# Binding a strand edge and a basic loop on a Rhodobacterales thioesterase domain

This site asks a binder to combine different kinds of chemistry. An exposed strand edge offers backbone hydrogen bonds, aromatic and aliphatic side chains flank it, and a nearby loop presents a positive charge. The target is a thioesterase domain-containing protein from Rhodobacterales, and the binder is an 87-residue minibinder.

Target sequence: MIAIETAQDFLKDNFAQWILDMGIEVTDMSDDGATLEIPITPHIERVGGIVCGQALSSLADTAMVFACFSAMDGFKPVATTNLETRFLSGAKGERITCAARVIKQGRSLIFCEATLTAMPSARAVASASATFFVPN

Starting binder: GLPIVTDPDEQEDVLDAIFDNQDFKDAFATIKPKEERTLTLKDKDGKTLTVTMEASYPGDKKPEINYTLTLDVEFDGKLYLLNLIFH

All structures and binding effects here are computed, not measured.

At the start, the binder's fourth strand pairs with the backbone of target V78 and T80. Its first helix directs E12, D13 and D16 toward target R107 and rests L15 and F19 against target F133. Each step alters the incumbent, the best design so far, and is compared with it.

## The first helix, the paired strand and the loops

Step 1. For the binder carrying E12->Q and F86->L, predicted association is disfavored relative to the incumbent. Q12 keeps the hydrogen bonds to the backbone of target R107, S108 and L109, but a neutral amide cannot form the salt bridge with R107. L86 still touches target A79 but no longer reaches P135. Either loss could be responsible, and neither substitution is kept.

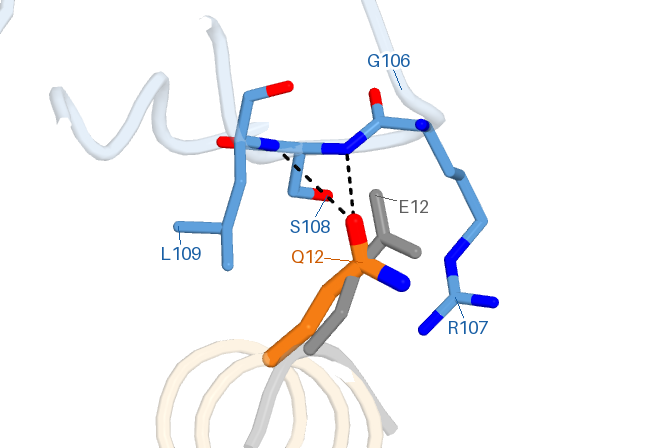
E12->Q beside target G106, R107, S108 and L109, with the old side chain gray, the new one orange and target residues blue. Here and below, any dashes link polar atoms that lie close in one sampled model; the text counts only contacts that most of the models share.

Step 2. In simulations of the complex, the I65->R, I85->S variant is predicted to bind more favorably than the incumbent. Where I65 touches target N14, R65 lies against target F10 and P77 and hydrogen-bonds to the F75 backbone. Arginine's long aliphatic stem and polar tip plausibly suit this mixed surface. S85 preserves the backbone pairing with target T80, and its share of the gain is unknown. Both substitutions carry forward.

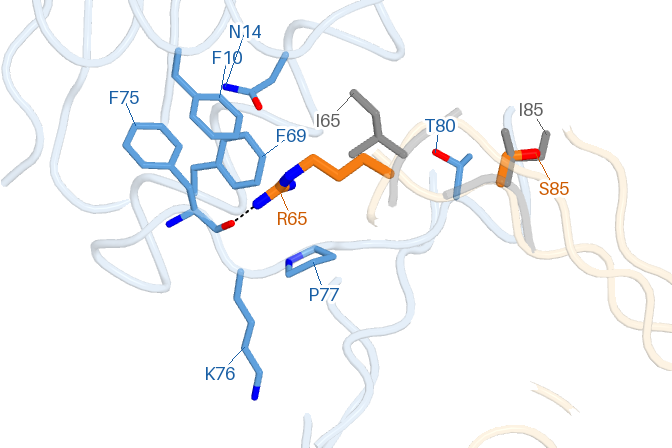
I65->R and I85->S with target F10, N14, F75, P77 and T80.

Step 3. Per the model, N83->I with L84->I probably impairs recognition severely. In the incumbent, N83 only grazes target T80 and T81, while L84 nestles against T81 and F133. The variant cannot be placed reliably, so a poor fit of the beta-branched isoleucines is only a guess. The incumbent stays.

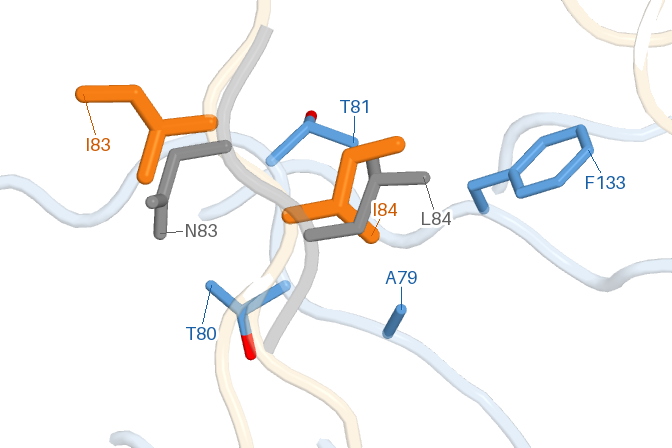
N83->I and L84->I near target A79, T80, T81 and F133.

Step 4. It would seem that D16->E with P63->S leaves predicted affinity lower. E16 retains the salt bridge to target R107 and the hydrogen bond to S108, and binder position 63 makes no lasting contact either way. The losses appear elsewhere: binder R65 releases target F75 and P77, and binder N66 loses its hydrogen bond to the target N14 backbone. Removing proline may loosen the binder loop, though this is not isolated. The pair is dropped.

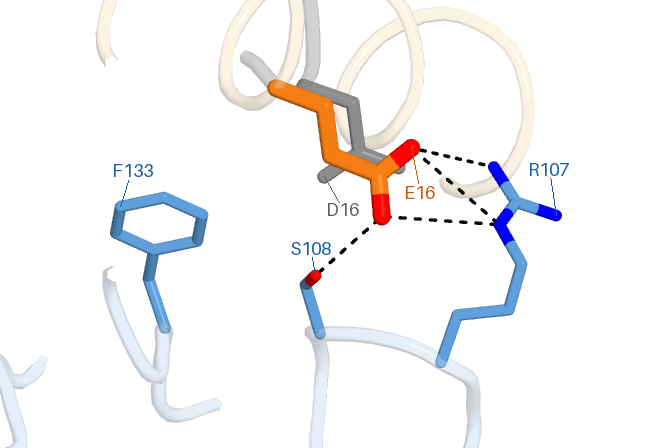
D16->E with target R107, S108 and F133.

Step 5. Should the binder carry D13->Q and F19->M, its affinity is expected to fall. M19 keeps the contacts with target F133 and P135 and adds N136. Q13, however, disengages, and binder E12 and D16 also lose their salt bridges to target R107. A new bridge from binder D9 to target K104 apparently fails to compensate, and the incumbent stands.

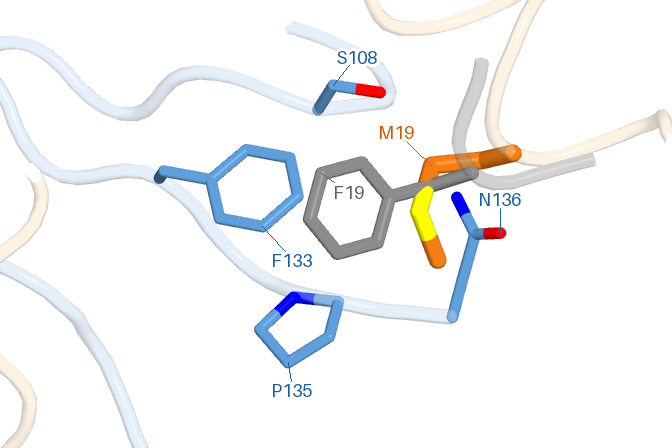
F19->M near target S108, F133, P135 and N136, with the old binder laid onto the new pose.

Step 6. Given P33->N and F86->W, the model would expect improved binding. F86 covers target A79 and P135, whereas the larger indole of W86 also spreads over P77, V78 and F133. Binder position 33 stays out of steady contact, so broader nonpolar burial is the likelier, though unproven, explanation. Both substitutions join the incumbent.

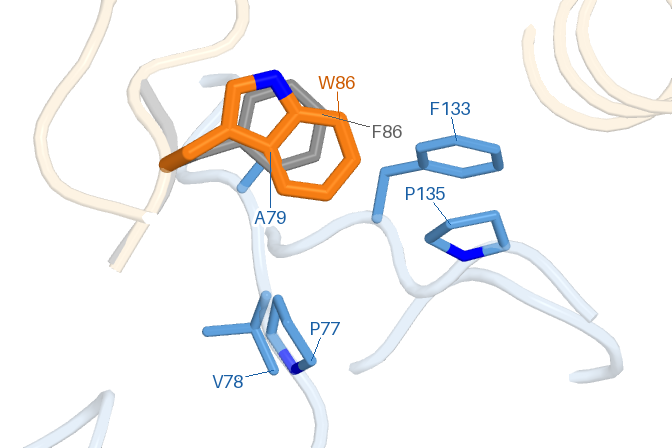
F86->W against target P77, V78, A79, F133 and P135.

Step 7. For the binder carrying E12->L and L15->E, computed association is strongly disfavored. No dependable arrangement of the complex emerges. Leucine cannot reproduce E12's hydrogen bonds to the target loop or its salt bridge with R107, and E15 puts a charge where L15 meets target F133. Both mismatches may contribute, and the pair is discarded.

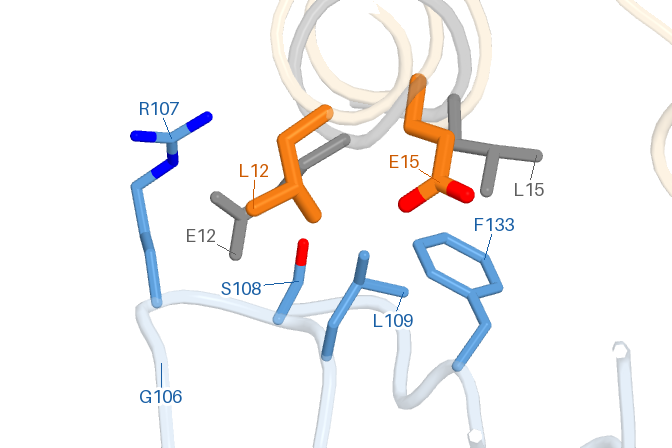
E12->L and L15->E near target R107, S108, L109 and F133, with the variant laid onto the earlier design's pose.

Step 8. In simulations, the R65->L, L84->R variant is predicted to bind far less favorably than the incumbent, and its placement is uncertain. Leucine lacks the side-chain donor that R65 offers the target F75 backbone. R84 brings a long, charged group to where L84 fits against target A79, T81 and F133, which could be costly to bury. Neither is retained.

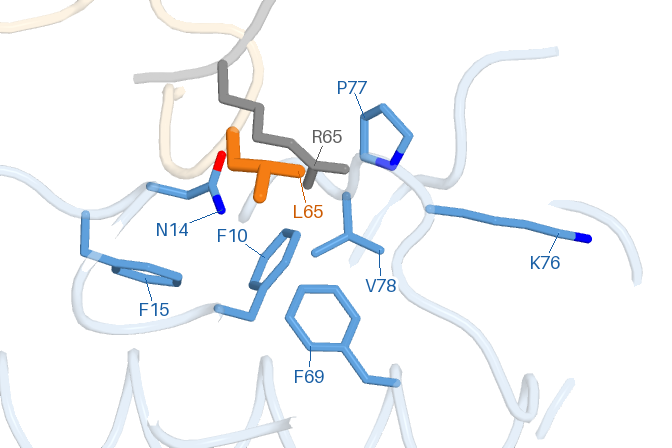
R65->L among target F10, N14, F15, F69 and P77.

## The supporting scaffold and the strand's tip

Step 9. Per the model, F28->N with E54->S probably enhances recognition of the target. These positions lie in the binder's second helix and second strand, respectively, and neither holds a target contact before or after. The contacts do not explain the gain. Both substitutions carry forward.

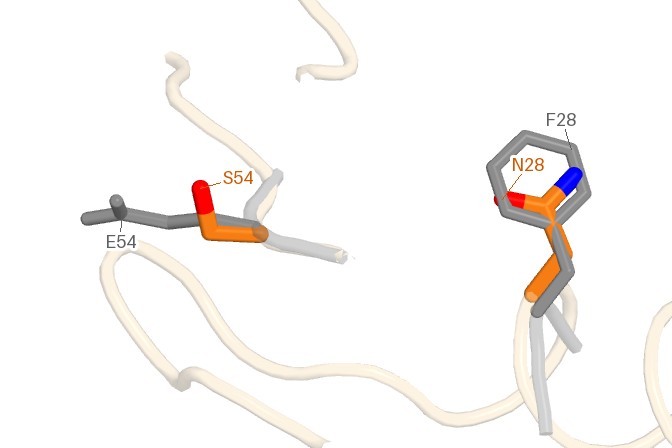
F28->N and E54->S, with no target residue close enough to be drawn.

Step 10. It would seem that P8->Y with H87->V lowers modelled affinity. In the first helix, Y8 adds target L109 to the existing contact with F111. At the strand's tip, V87 still meets target F15 and V65 and pairs with the V78 backbone, but lacks histidine's hydrogen bond to T80. That loss, or replacing the helix's proline, may outweigh the added packing. The incumbent is unchanged.

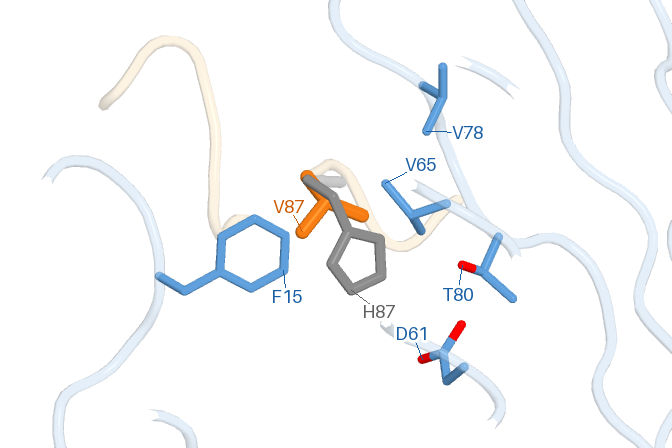
H87->V with target F15, D61, V65, V78 and T80.

## The helix face at the target's arginine loop

Step 11. Should the binder carry E12->Q and D16->I, its affinity is predicted to drop. Q12 again holds the target loop's backbone, while I16 touches target S108 without hydrogen-bonding to it. Neither can form a salt bridge with target R107, which suggests that packing is a poor replacement for charge here. The pair is set aside.

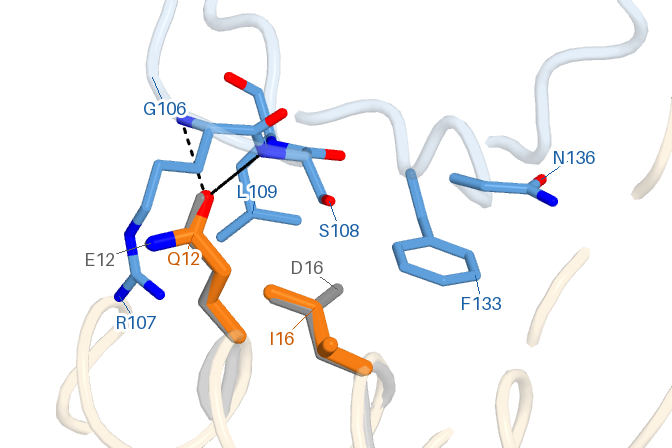
E12->Q and D16->I beside target R107, S108, L109 and F133.

Step 12. Given D13->E and D16->A, the model would expect greatly diminished binding. E13 keeps its charge yet finds no stable partner, and the small A16 only brushes target R107 and F133. Binder E12 loses its salt bridge too. The acidic cluster's hold on R107 dissolves as in step 5, a plausible source of the decline, and the incumbent remains.

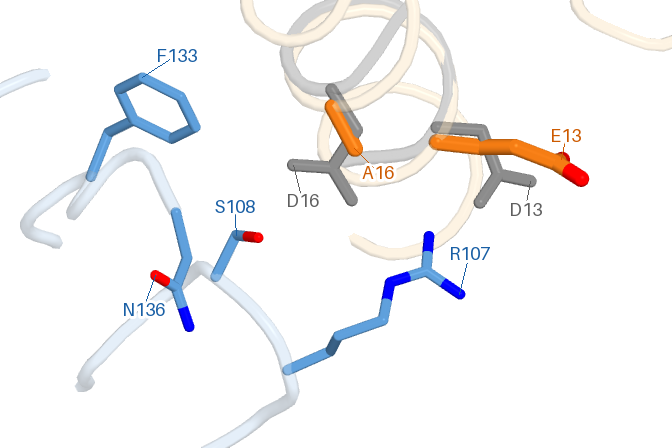
D13->E and D16->A with target R107, S108, F133 and N136.

Step 13. For the binder carrying E12->Q and D16->T, predicted association is disfavored relative to the incumbent. Q12 preserves its hydrogen bonds to the target backbone, but T16 scarcely reaches target S108, and both positions give up their salt bridges to R107. Polarity without charge appears insufficient for this pair, which is not kept.

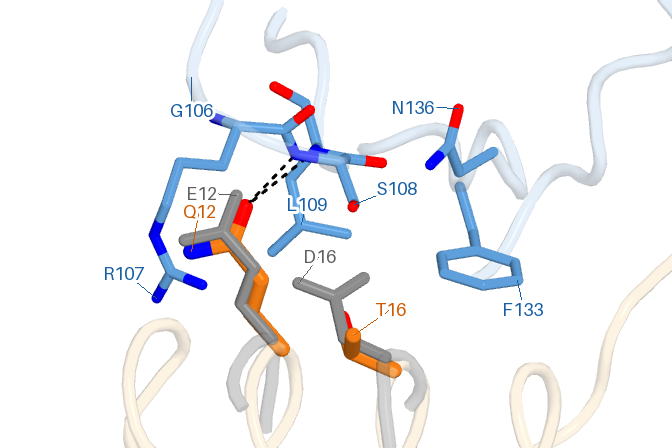
E12->Q and D16->T beside target R107, S108, L109 and F133.

## The helix and strand around target F133

Step 14. In simulations, the D16->E, R65->Y variant is expected to bind much less favorably than the incumbent. E16 maintains the polar links to target R107 and S108. Y65 keeps target P77 but loses F10 and the hydrogen bond to F75. Binder F19 also leaves target P135, and binder N66 leaves target N14. The contacts point toward position 65 without clearing E16, and both substitutions are dropped.

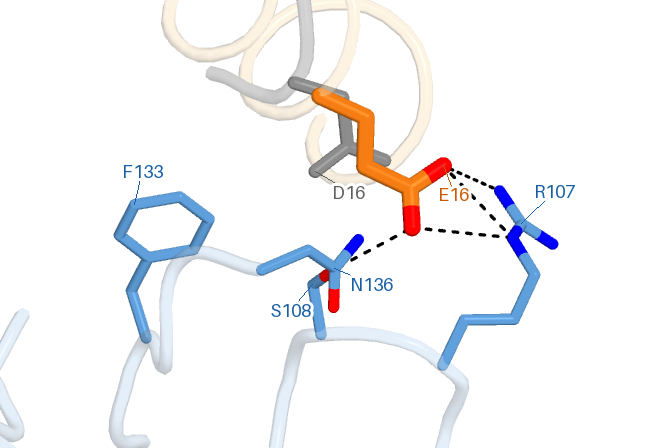
D16->E with target R107, S108, F133 and N136.

Step 15. Per the model, S85->L with W86->L probably impairs recognition sharply. L85 pairs with the target T80 backbone just as serine does. L86 retains only target A79 from tryptophan's broad footprint, and binder R65 shifts from target F75 and P77 to N14. Read alongside step 1, this suggests that leucine is too small at position 86. The incumbent holds.

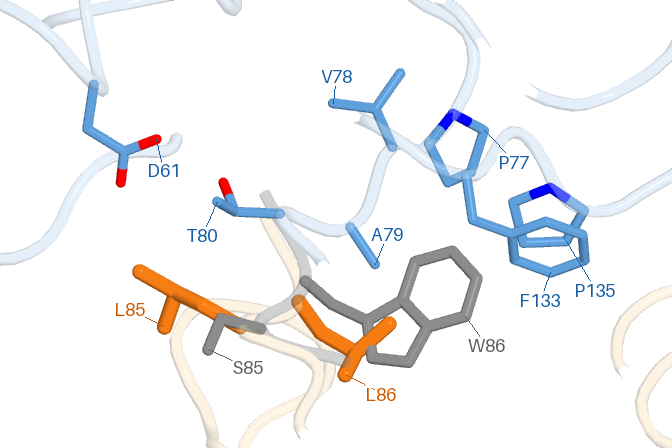
S85->L and W86->L near target P77, V78, A79, T80, F133 and P135.

Step 16. It would seem that D16->E with L84->I leaves computed affinity far lower. E16 again keeps its polar partners, but I84 touches target T81 without A79, and binder R65 loses target F75 and P77. Those R65 losses also accompany E16 in step 4, so the longer acid may displace the binder, while isoleucine's branching may add a penalty. Neither is adopted.

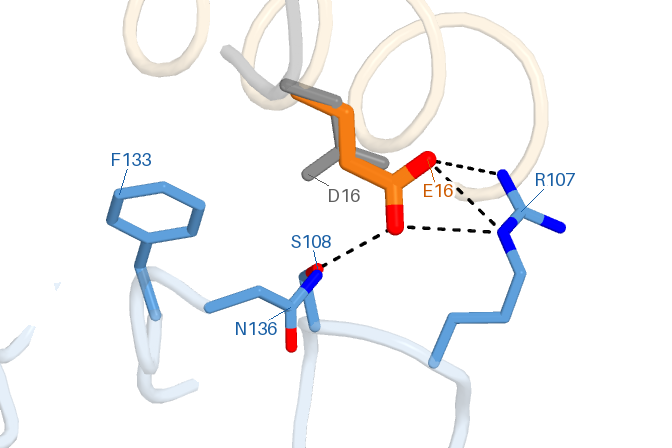
D16->E near target R107, S108, F133 and N136.

## The whole interface

The best design carries F28->N, P33->N, E54->S, I65->R, I85->S and F86->W. It is predicted to bind far better than the starting binder, with a confidently modelled interface.

Final binder: GLPIVTDPDEQEDVLDAIFDNQDFKDANATIKNKEERTLTLKDKDGKTLTVTMSASYPGDKKPERNYTLTLDVEFDGKLYLLNLSWH

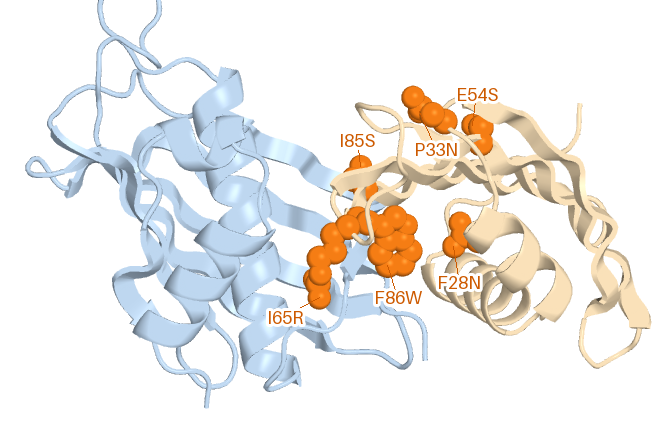
The final complex, with the target pale blue, the binder pale orange and side chains that differ from the start as orange spheres.

Because the substitutions come in pairs, preferences at single positions are inferences. The predictions favor an acidic helix face toward target R107: glutamate at binder position 12, which also engages the loop backbone, and short aspartates at 13 and 16. Beside them, nonpolar L15 and F19 cover target F133.

Along the binder's paired strand, they favor leucine at 84, a broad aromatic such as tryptophan at 86, and histidine at 87, which both packs and hydrogen-bonds. Position 85 engages through its backbone, and serine serves there. At binder position 65, arginine combines packing on target F10 and P77 with a hydrogen bond to the F75 backbone.

The predictions argue against neutralizing or lengthening the helix acids, placing charge at 15 or 84, introducing beta-branching at 84, shrinking the side chain at 86, and giving up the side-chain hydrogen bonds at 65 and 87.